Reshaping a nanobody against a helical face of FliT

The nanobody covered a largely helical surface of the flagellar protein FliT from Carnobacterium, where a hydrophobic strip lay among polar and charged side chains. All structures and binding effects described here, however plausible, were computed and never measured.

Target sequence: MTTDTEWAELRTNVLKNIMILMETWNGSPDEAVEIIAGNQENLDHLKAIEQKLSEDAAFQYTQAEKQLLTVIIPCQQQMMAAIRGEKLKLMNKMKQINQKNKVRDNYVSVERASVFIDKGV

Starting nanobody: QVQLVESGGGLVQAGGSLRLSCAASGSIPSANIYGWYRQAPGKERELVAAISSRGTIVYADSVKGRFTISRDNAKNTVYLQMNSLKPEDTAVYYCNFLYATRYYGGTYVEDYWGKGTPVTVSS

Predicted structure:
Amino acid sequence: MTTDTEWAELRTNVLKNIMILMETWNGSPDEAVEIIAGNQENLDHLKAIEQKLSEDAAFQYTQAEKQLLTVIIPCQQQMMAAIRGEKLKLMNKMKQINQKNKVRDNYVSVERASVFIDKGV
Amino acid sequence: QVQLVESGGGLVQAGGSLRLSCAASGSIPSANIYGWYRQAPGKERELVAAISSRGTIVYADSVKGRFTISRDNAKNTVYLQMNSLKPEDTAVYYCNFLYATRYYGGTYVEDYWGKGTPVTVSS
Repeated sequence: MTTDTEWAELRTNVLKNIMILMETWNGSPDEAVEIIAGNQENLDHLKAIEQKLSEDAAFQYTQAEKQLLTVIIPCQQQMMAAIRGEKLKLMNKMKQINQKNKVRDNYVSVERASVFIDKGV
Repeated sequence: QVQLVESGGGLVQAGGSLRLSCAASGSIPSANIYGWYRQAPGKERELVAAISSRGTIVYADSVKGRFTISRDNAKNTVYLQMNSLKPEDTAVYYCNFLYATRYYGGTYVEDYWGKGTPVTVSS
């Protein structure tokens, strides 16, 4: 029979695994996606452990666990921000391509209109 | 493979100090965490302190202010300076080493443990 203390020790180890994977991050959006995906299994383990703990133990993180969370939570936020920033860059590049196509189409139309104007129509 | 060798344990009077060392050998990836755990007779193993390669340090509440974890990357060694020792600190102290790497199609975390070094604090 696994006790609350044994489940809490496993929780600490899962938080350490989450943090070490995050510490491999080079700052890029591509690695952020990989790290978040790689941590999905660790997050599933964390949920399973919390379901086995008594209600009081589930909501009472140890001081060491709280310290780990002070690194994990901001790093998760930073990785999500990097991913959002990359999506914005791609959206802006798509807008640039569309603007270039609109300028080309406008030149064709203006050129045709200029030809008619020069001929006295 | 990583191998861990602890040293520095022993018998000490309350109020005294000890310095534990743990040397890691083998191929050491750049993203890693050293930890010190302890297990008193009849009790569960508990985290005492941890230090990551990026400088993140955590302590158990019971040792904060008395113990200091540090690392020497050139020697692949982690230290635990234990000051103001109490009889409640009596335990076997274990070195722990955790590292992560990324491969094509996945991530990989490995967890290694030393054999332990006993510490006894007498009244």

Residues were numbered sequentially along each chain, without an antibody scheme. The strip comprised FliT Met19, Ile20 and Leu21, with Leu68 and Val71 nearby and Glu23, Glu31 and Glu34 at its margins. Each round changed the template, the best nanobody so far.

Round 1 changed threonine 107 to serine in CDR3, where threonine had rested against FliT Leu21. Predicted binding was about the same, and the template stayed. Serine only grazed Leu21, suggesting that the lost methyl group had contributed little.

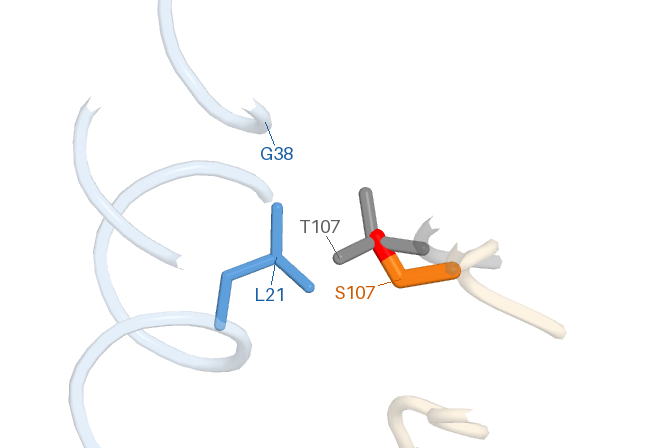
Threonine 107 to serine near FliT Leu21, with the old side chain gray, the new one orange and target residues blue. Throughout, dashed lines are the polar contacts of just the one model drawn; the text goes by what most predictions agree on, which may be fewer bonds.

Round 2 changed isoleucine 57 to tyrosine, tyrosine 99 to lysine and alanine 100 to valine. The first two had brushed FliT Gln67 and Ile20, respectively, while alanine lay against Ile20 and Leu21. The variant ranked far lower and was dropped. It had no reliable pose; crowding by valine was one possible cause.

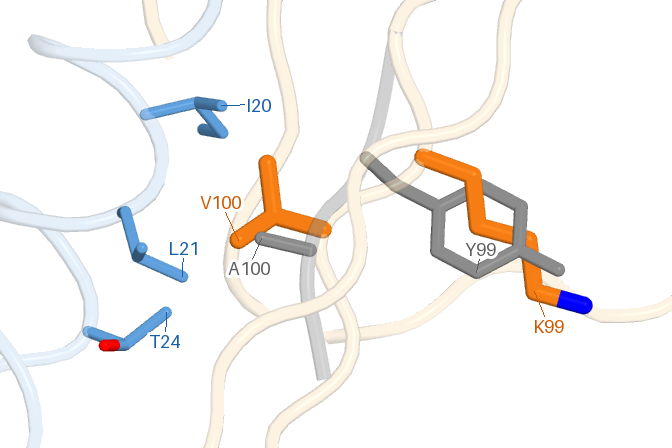
Alanine 100 to valine and tyrosine 99 to lysine, overlaid on the template pose near FliT Ile20, Leu21 and Thr24.

Round 3 changed valine 109 to isoleucine, at a CDR3 position touching FliT Asn17 and Ile20. Predicted binding was stronger, and this became the template. Isoleucine kept those contacts and reached Leu21, so its extra carbon probably covered more of the hydrophobic strip.

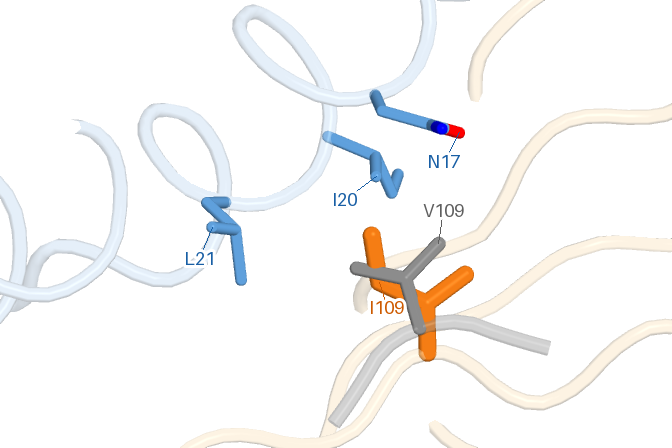
Valine 109 to isoleucine beside FliT Asn17, Ile20 and Leu21.

Round 4 changed arginine 54 to glutamate in CDR2. Arginine had leaned on FliT Glu23 and hydrogen-bonded to the backbone of Glu23 and Trp25. By the model, the variant was far less likely to bind, and it was discarded. No convincing pose emerged, plausibly because the new negative charge repelled Glu23.

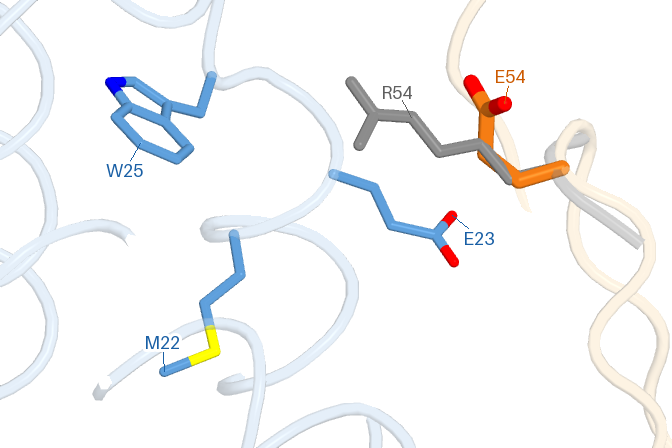
Arginine 54 to glutamate, overlaid on the template pose near FliT Glu23 and Trp25.

Round 5 changed serine 53 to glycine, valine 58 to tyrosine and tyrosine 59 to phenylalanine. Serine had skimmed FliT Glu23, valine had nestled against Ala64, Gln67 and Leu68, and the tyrosine backbone had bonded to Gln67. Far inferior by the score, the variant was set aside. Its placement was uncertain, though a ring at position 58 may have been too bulky.

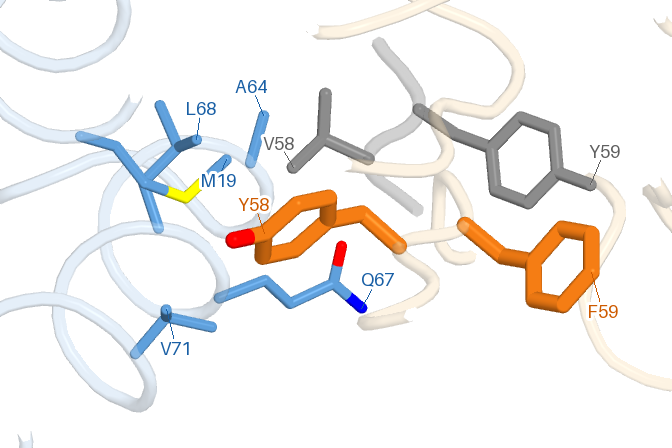
Valine 58 to tyrosine and tyrosine 59 to phenylalanine near FliT Ala64, Gln67 and Leu68.

Round 6 changed leucine 98 to threonine, arginine 102 to serine and isoleucine 109 to leucine. Leu98 had lightly touched FliT Lys16, Asn17 and Ile20, and Ile109 had lain on the strip. Arg102 had hydrogen-bonded to FliT Thr24 and formed a salt bridge with Glu31. Predicted binding was far weaker, so the template stood. Without a dependable pose, the three effects could not be separated.

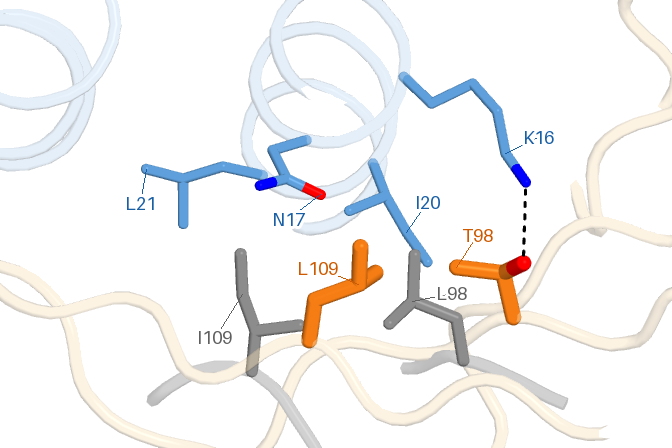
Isoleucine 109 to leucine and leucine 98 to threonine near FliT Lys16, Asn17, Ile20 and Leu21.

Round 7 changed threonine 56 to phenylalanine, tyrosine 59 to methionine and asparagine 96 to tyrosine. Threonine had sat against FliT Met19 and Val71, the tyrosine backbone had bonded to Gln67, and asparagine had grazed Lys16. The design ranked far lower and was abandoned. The model could not place it confidently, perhaps because one of the new rings lacked room.

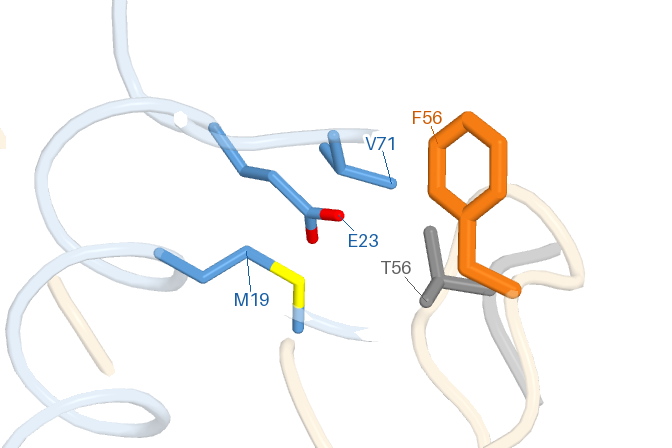
Threonine 56 to phenylalanine, overlaid on the template pose near FliT Met19 and Val71.

Round 8 changed only arginine 102 to serine, removing the side chain that engaged FliT Thr24 and Glu31. The variant was expected to be a far weaker binder and was not kept. No settled pose remained, presumably because short, neutral serine could not replace the salt bridge. This change alone could have accounted for round 6.

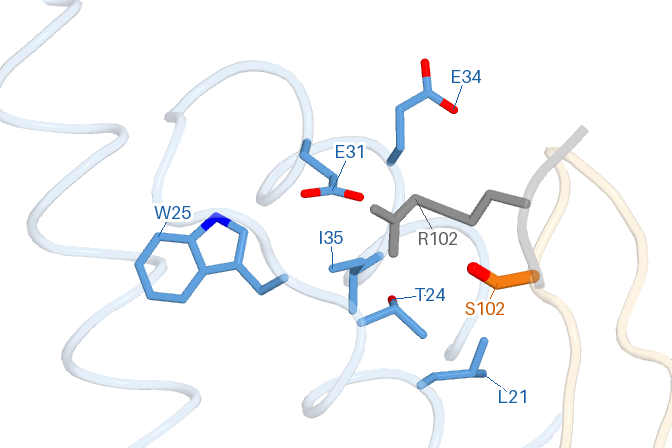
Arginine 102 to serine near FliT Thr24, Glu31 and Glu34.

Round 9 changed threonine 56 to isoleucine, glycine 106 to arginine and threonine 107 to leucine. Thr56 had touched FliT Met19 and Val71, Thr107 had touched Leu21, and glycine had no lasting partner. The design was superior by the score and became the template. Ile56 kept the same neighbours, Arg106 found no steady contact, and Leu107 spread across FliT Leu21, Thr24 and Ile35. Elsewhere, nanobody Ser53 gained a hydrogen bond to FliT Glu23, while Ala100 lost its contact with the strip at Leu21. Better hydrophobic coverage was a likely reason, although no single change could be credited.

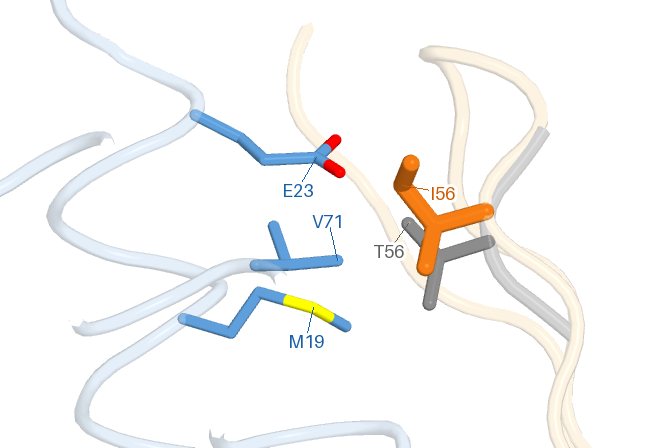
Threonine 56 to isoleucine beside FliT Met19 and Val71.

Round 10 changed isoleucine 33 to alanine in CDR1, arginine 54 to lysine and tyrosine 99 to glutamine. Isoleucine had rested on FliT Met19 and Ile20, arginine had bonded to Glu23 and Trp25, and tyrosine had brushed Ile20. The model judged this design more likely to bind, making it the template. Ala33 and Gln99 only skimmed FliT Ile20, and Lys54 lay against Glu23 without the hydrogen bonds. Nanobody Ala100 regained FliT Leu21, and nanobody Asp61 bonded to the backbone of FliT Gln63, but the contacts did not clearly explain the gain.

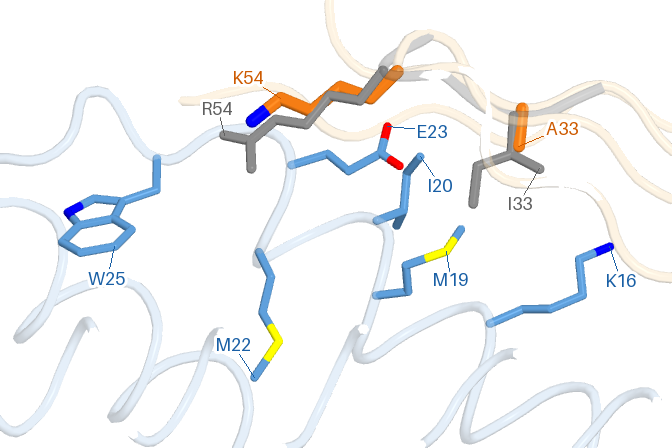
Arginine 54 to lysine and isoleucine 33 to alanine near FliT Met19, Ile20, Glu23 and Trp25.

Round 11 changed tyrosine 34 to methionine, lysine 54 to arginine and valine 58 to isoleucine. Tyrosine had no stable contact, lysine had touched FliT Glu23, and valine had touched Ala64, Gln67 and Leu68. The ranking hardly moved, and the template remained. Arginine recovered its bonds to the target backbone and isoleucine also reached FliT Lys16, but nanobody Ser53 lost its bond to FliT Glu23, possibly offsetting these additions.

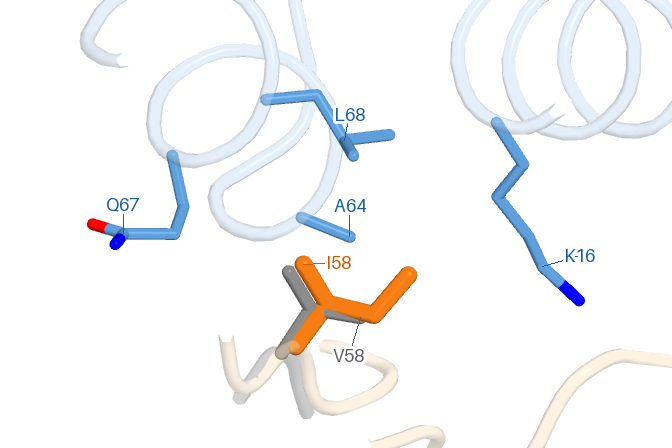
Valine 58 to isoleucine among FliT Lys16, Ala64, Gln67 and Leu68.

Round 12 again changed lysine 54 to arginine and valine 58 to isoleucine, and also changed tyrosine 108 to valine, at a position without steady target contact. Predicted binding was essentially unchanged, as was the template. Arg54 and Ile58 made much the same additional contacts as before, suggesting that both positions tolerated close relatives.

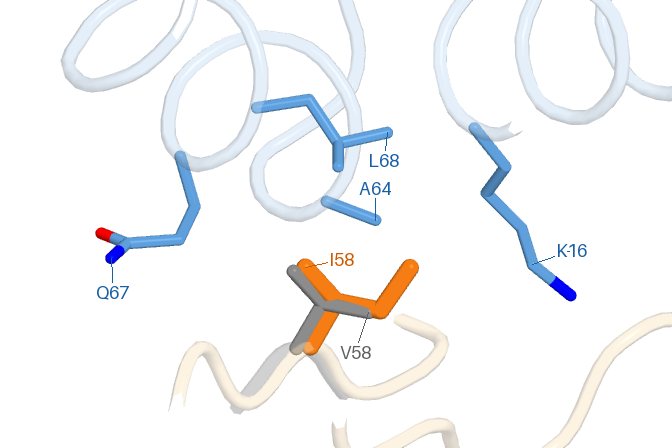
Valine 58 to isoleucine in round 12, with FliT Lys16, Ala64, Gln67 and Leu68.

Round 13 changed tyrosine 59 to asparagine, leucine 98 to isoleucine and arginine 102 to lysine. Tyrosine had grazed FliT Ala64, leucine had lain on Lys16 and Ile20, and arginine had engaged Thr24, Glu31 and Glu34. The variant was far inferior by the score and was dropped. Ile98 kept its partners and the Asn59 backbone bonded to FliT Gln67, but Lys102 retained only the salt bridge to FliT Glu34. Nanobody Ser53 also lost its bond to FliT Glu23. Charge alone may not have replaced arginine's broad hydrogen-bonding group, although the other changes could have contributed.

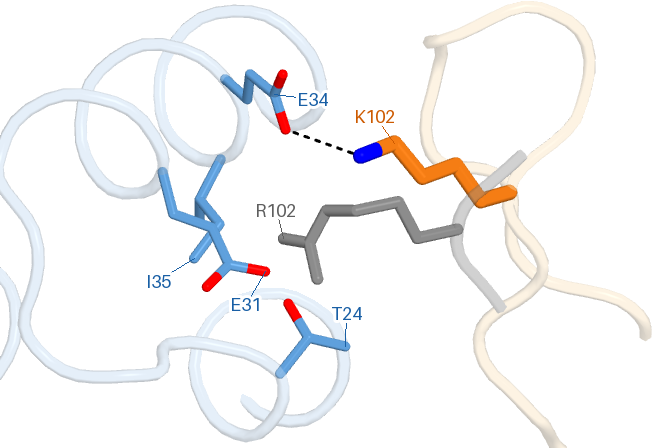
Arginine 102 to lysine near FliT Thr24, Glu31 and Glu34.

Round 14 changed serine 52 to threonine, lysine 54 to arginine and leucine 98 to phenylalanine. Serine had hydrogen-bonded to FliT Glu23, lysine had rested on it, and leucine had touched Lys16 and Ile20. Predicted binding was far weaker, and the template held. No trustworthy pose was found. Since Arg54 had been tolerated, added bulk at 52 or 98 seemed the likelier cause.

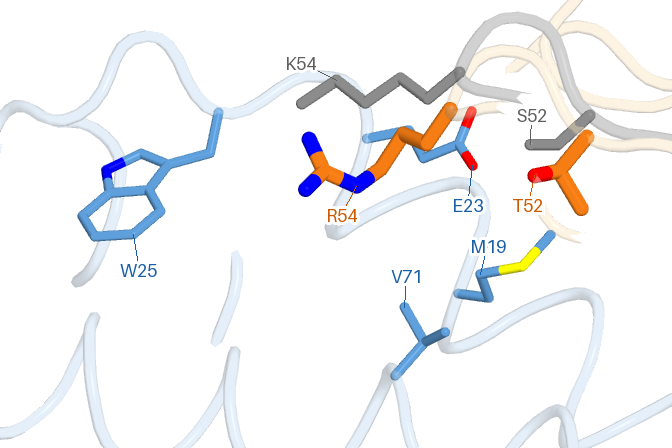
Lysine 54 to arginine and serine 52 to threonine, overlaid on the template pose near FliT Met19, Glu23 and Trp25.

Round 15 changed serine 52 to valine, serine 53 to tyrosine and glycine 105 to arginine. Both serines had hydrogen-bonded to FliT Glu23, and glycine had brushed Glu34. Far less likely to bind by the model, the variant was discarded. Its pose was unresolved, perhaps because Glu23 had lost its small hydroxyl partners.

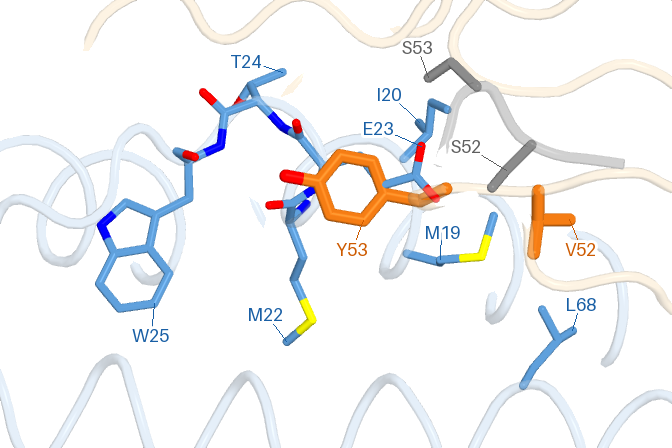
Serine 53 to tyrosine and serine 52 to valine, overlaid on the template pose near FliT Met19, Ile20 and Glu23.

Round 16 changed serine 52 to asparagine, lysine 54 to histidine and arginine 102 to lysine. Serine and lysine had contacted FliT Glu23, and arginine had engaged Thr24, Glu31 and Glu34. The variant ranked far lower and was not adopted. It lacked a credible pose, possibly because both acidic sites were disturbed at once.

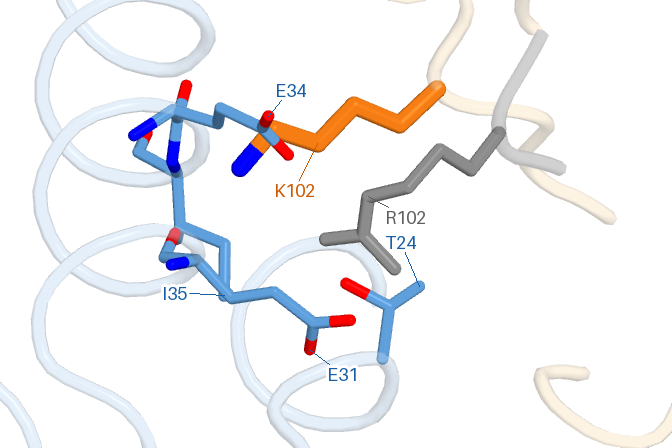
Arginine 102 to lysine, overlaid on the template pose near FliT Thr24, Glu31 and Glu34.

The best design was the round 10 template, which also carried the changes from rounds 3 and 9. It ranked far higher than the starting nanobody and had a confidently predicted interface.

Final nanobody: QVQLVESGGGLVQAGGSLRLSCAASGSIPSANAYGWYRQAPGKERELVAAISSKGIIVYADSVKGRFTISRDNAKNTVYLQMNSLKPEDTAVYYCNFLQATRYYGRLYIEDYWGKGTPVTVSS

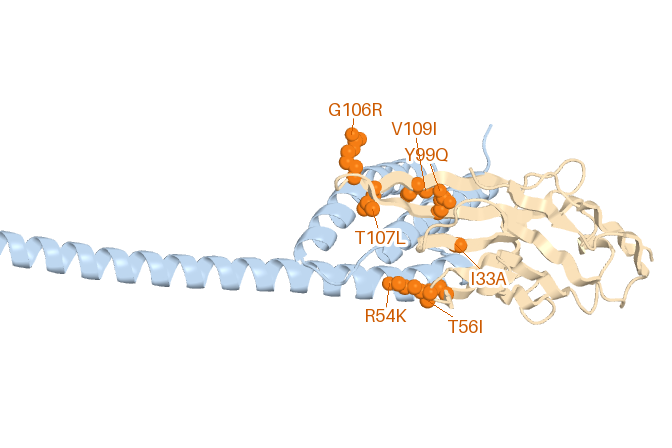
The final complex, with FliT pale blue, the nanobody pale orange and the side chains that differ from the start as orange spheres.

The predictions favored aliphatic side chains on FliT's hydrophobic surface: most clearly isoleucine at nanobody position 109, and, on evidence from combined changes, leucine at 107 and isoleucine at 56. Valine or isoleucine suited position 58, while Leu98 and Ala100 covered FliT Ile20 in the best design. At the acidic margins, they favored arginine at nanobody position 102, facing FliT Thr24, Glu31 and Glu34, and serines at 52 and 53 with lysine or arginine at 54, around FliT Glu23. The clearest changes to avoid were glutamate at 54 and serine at 102. Replacing either CDR2 serine, placing lysine at 102, or introducing rings at 56, 58 or 98 also accompanied much weaker predicted binding, though only in combination with other changes.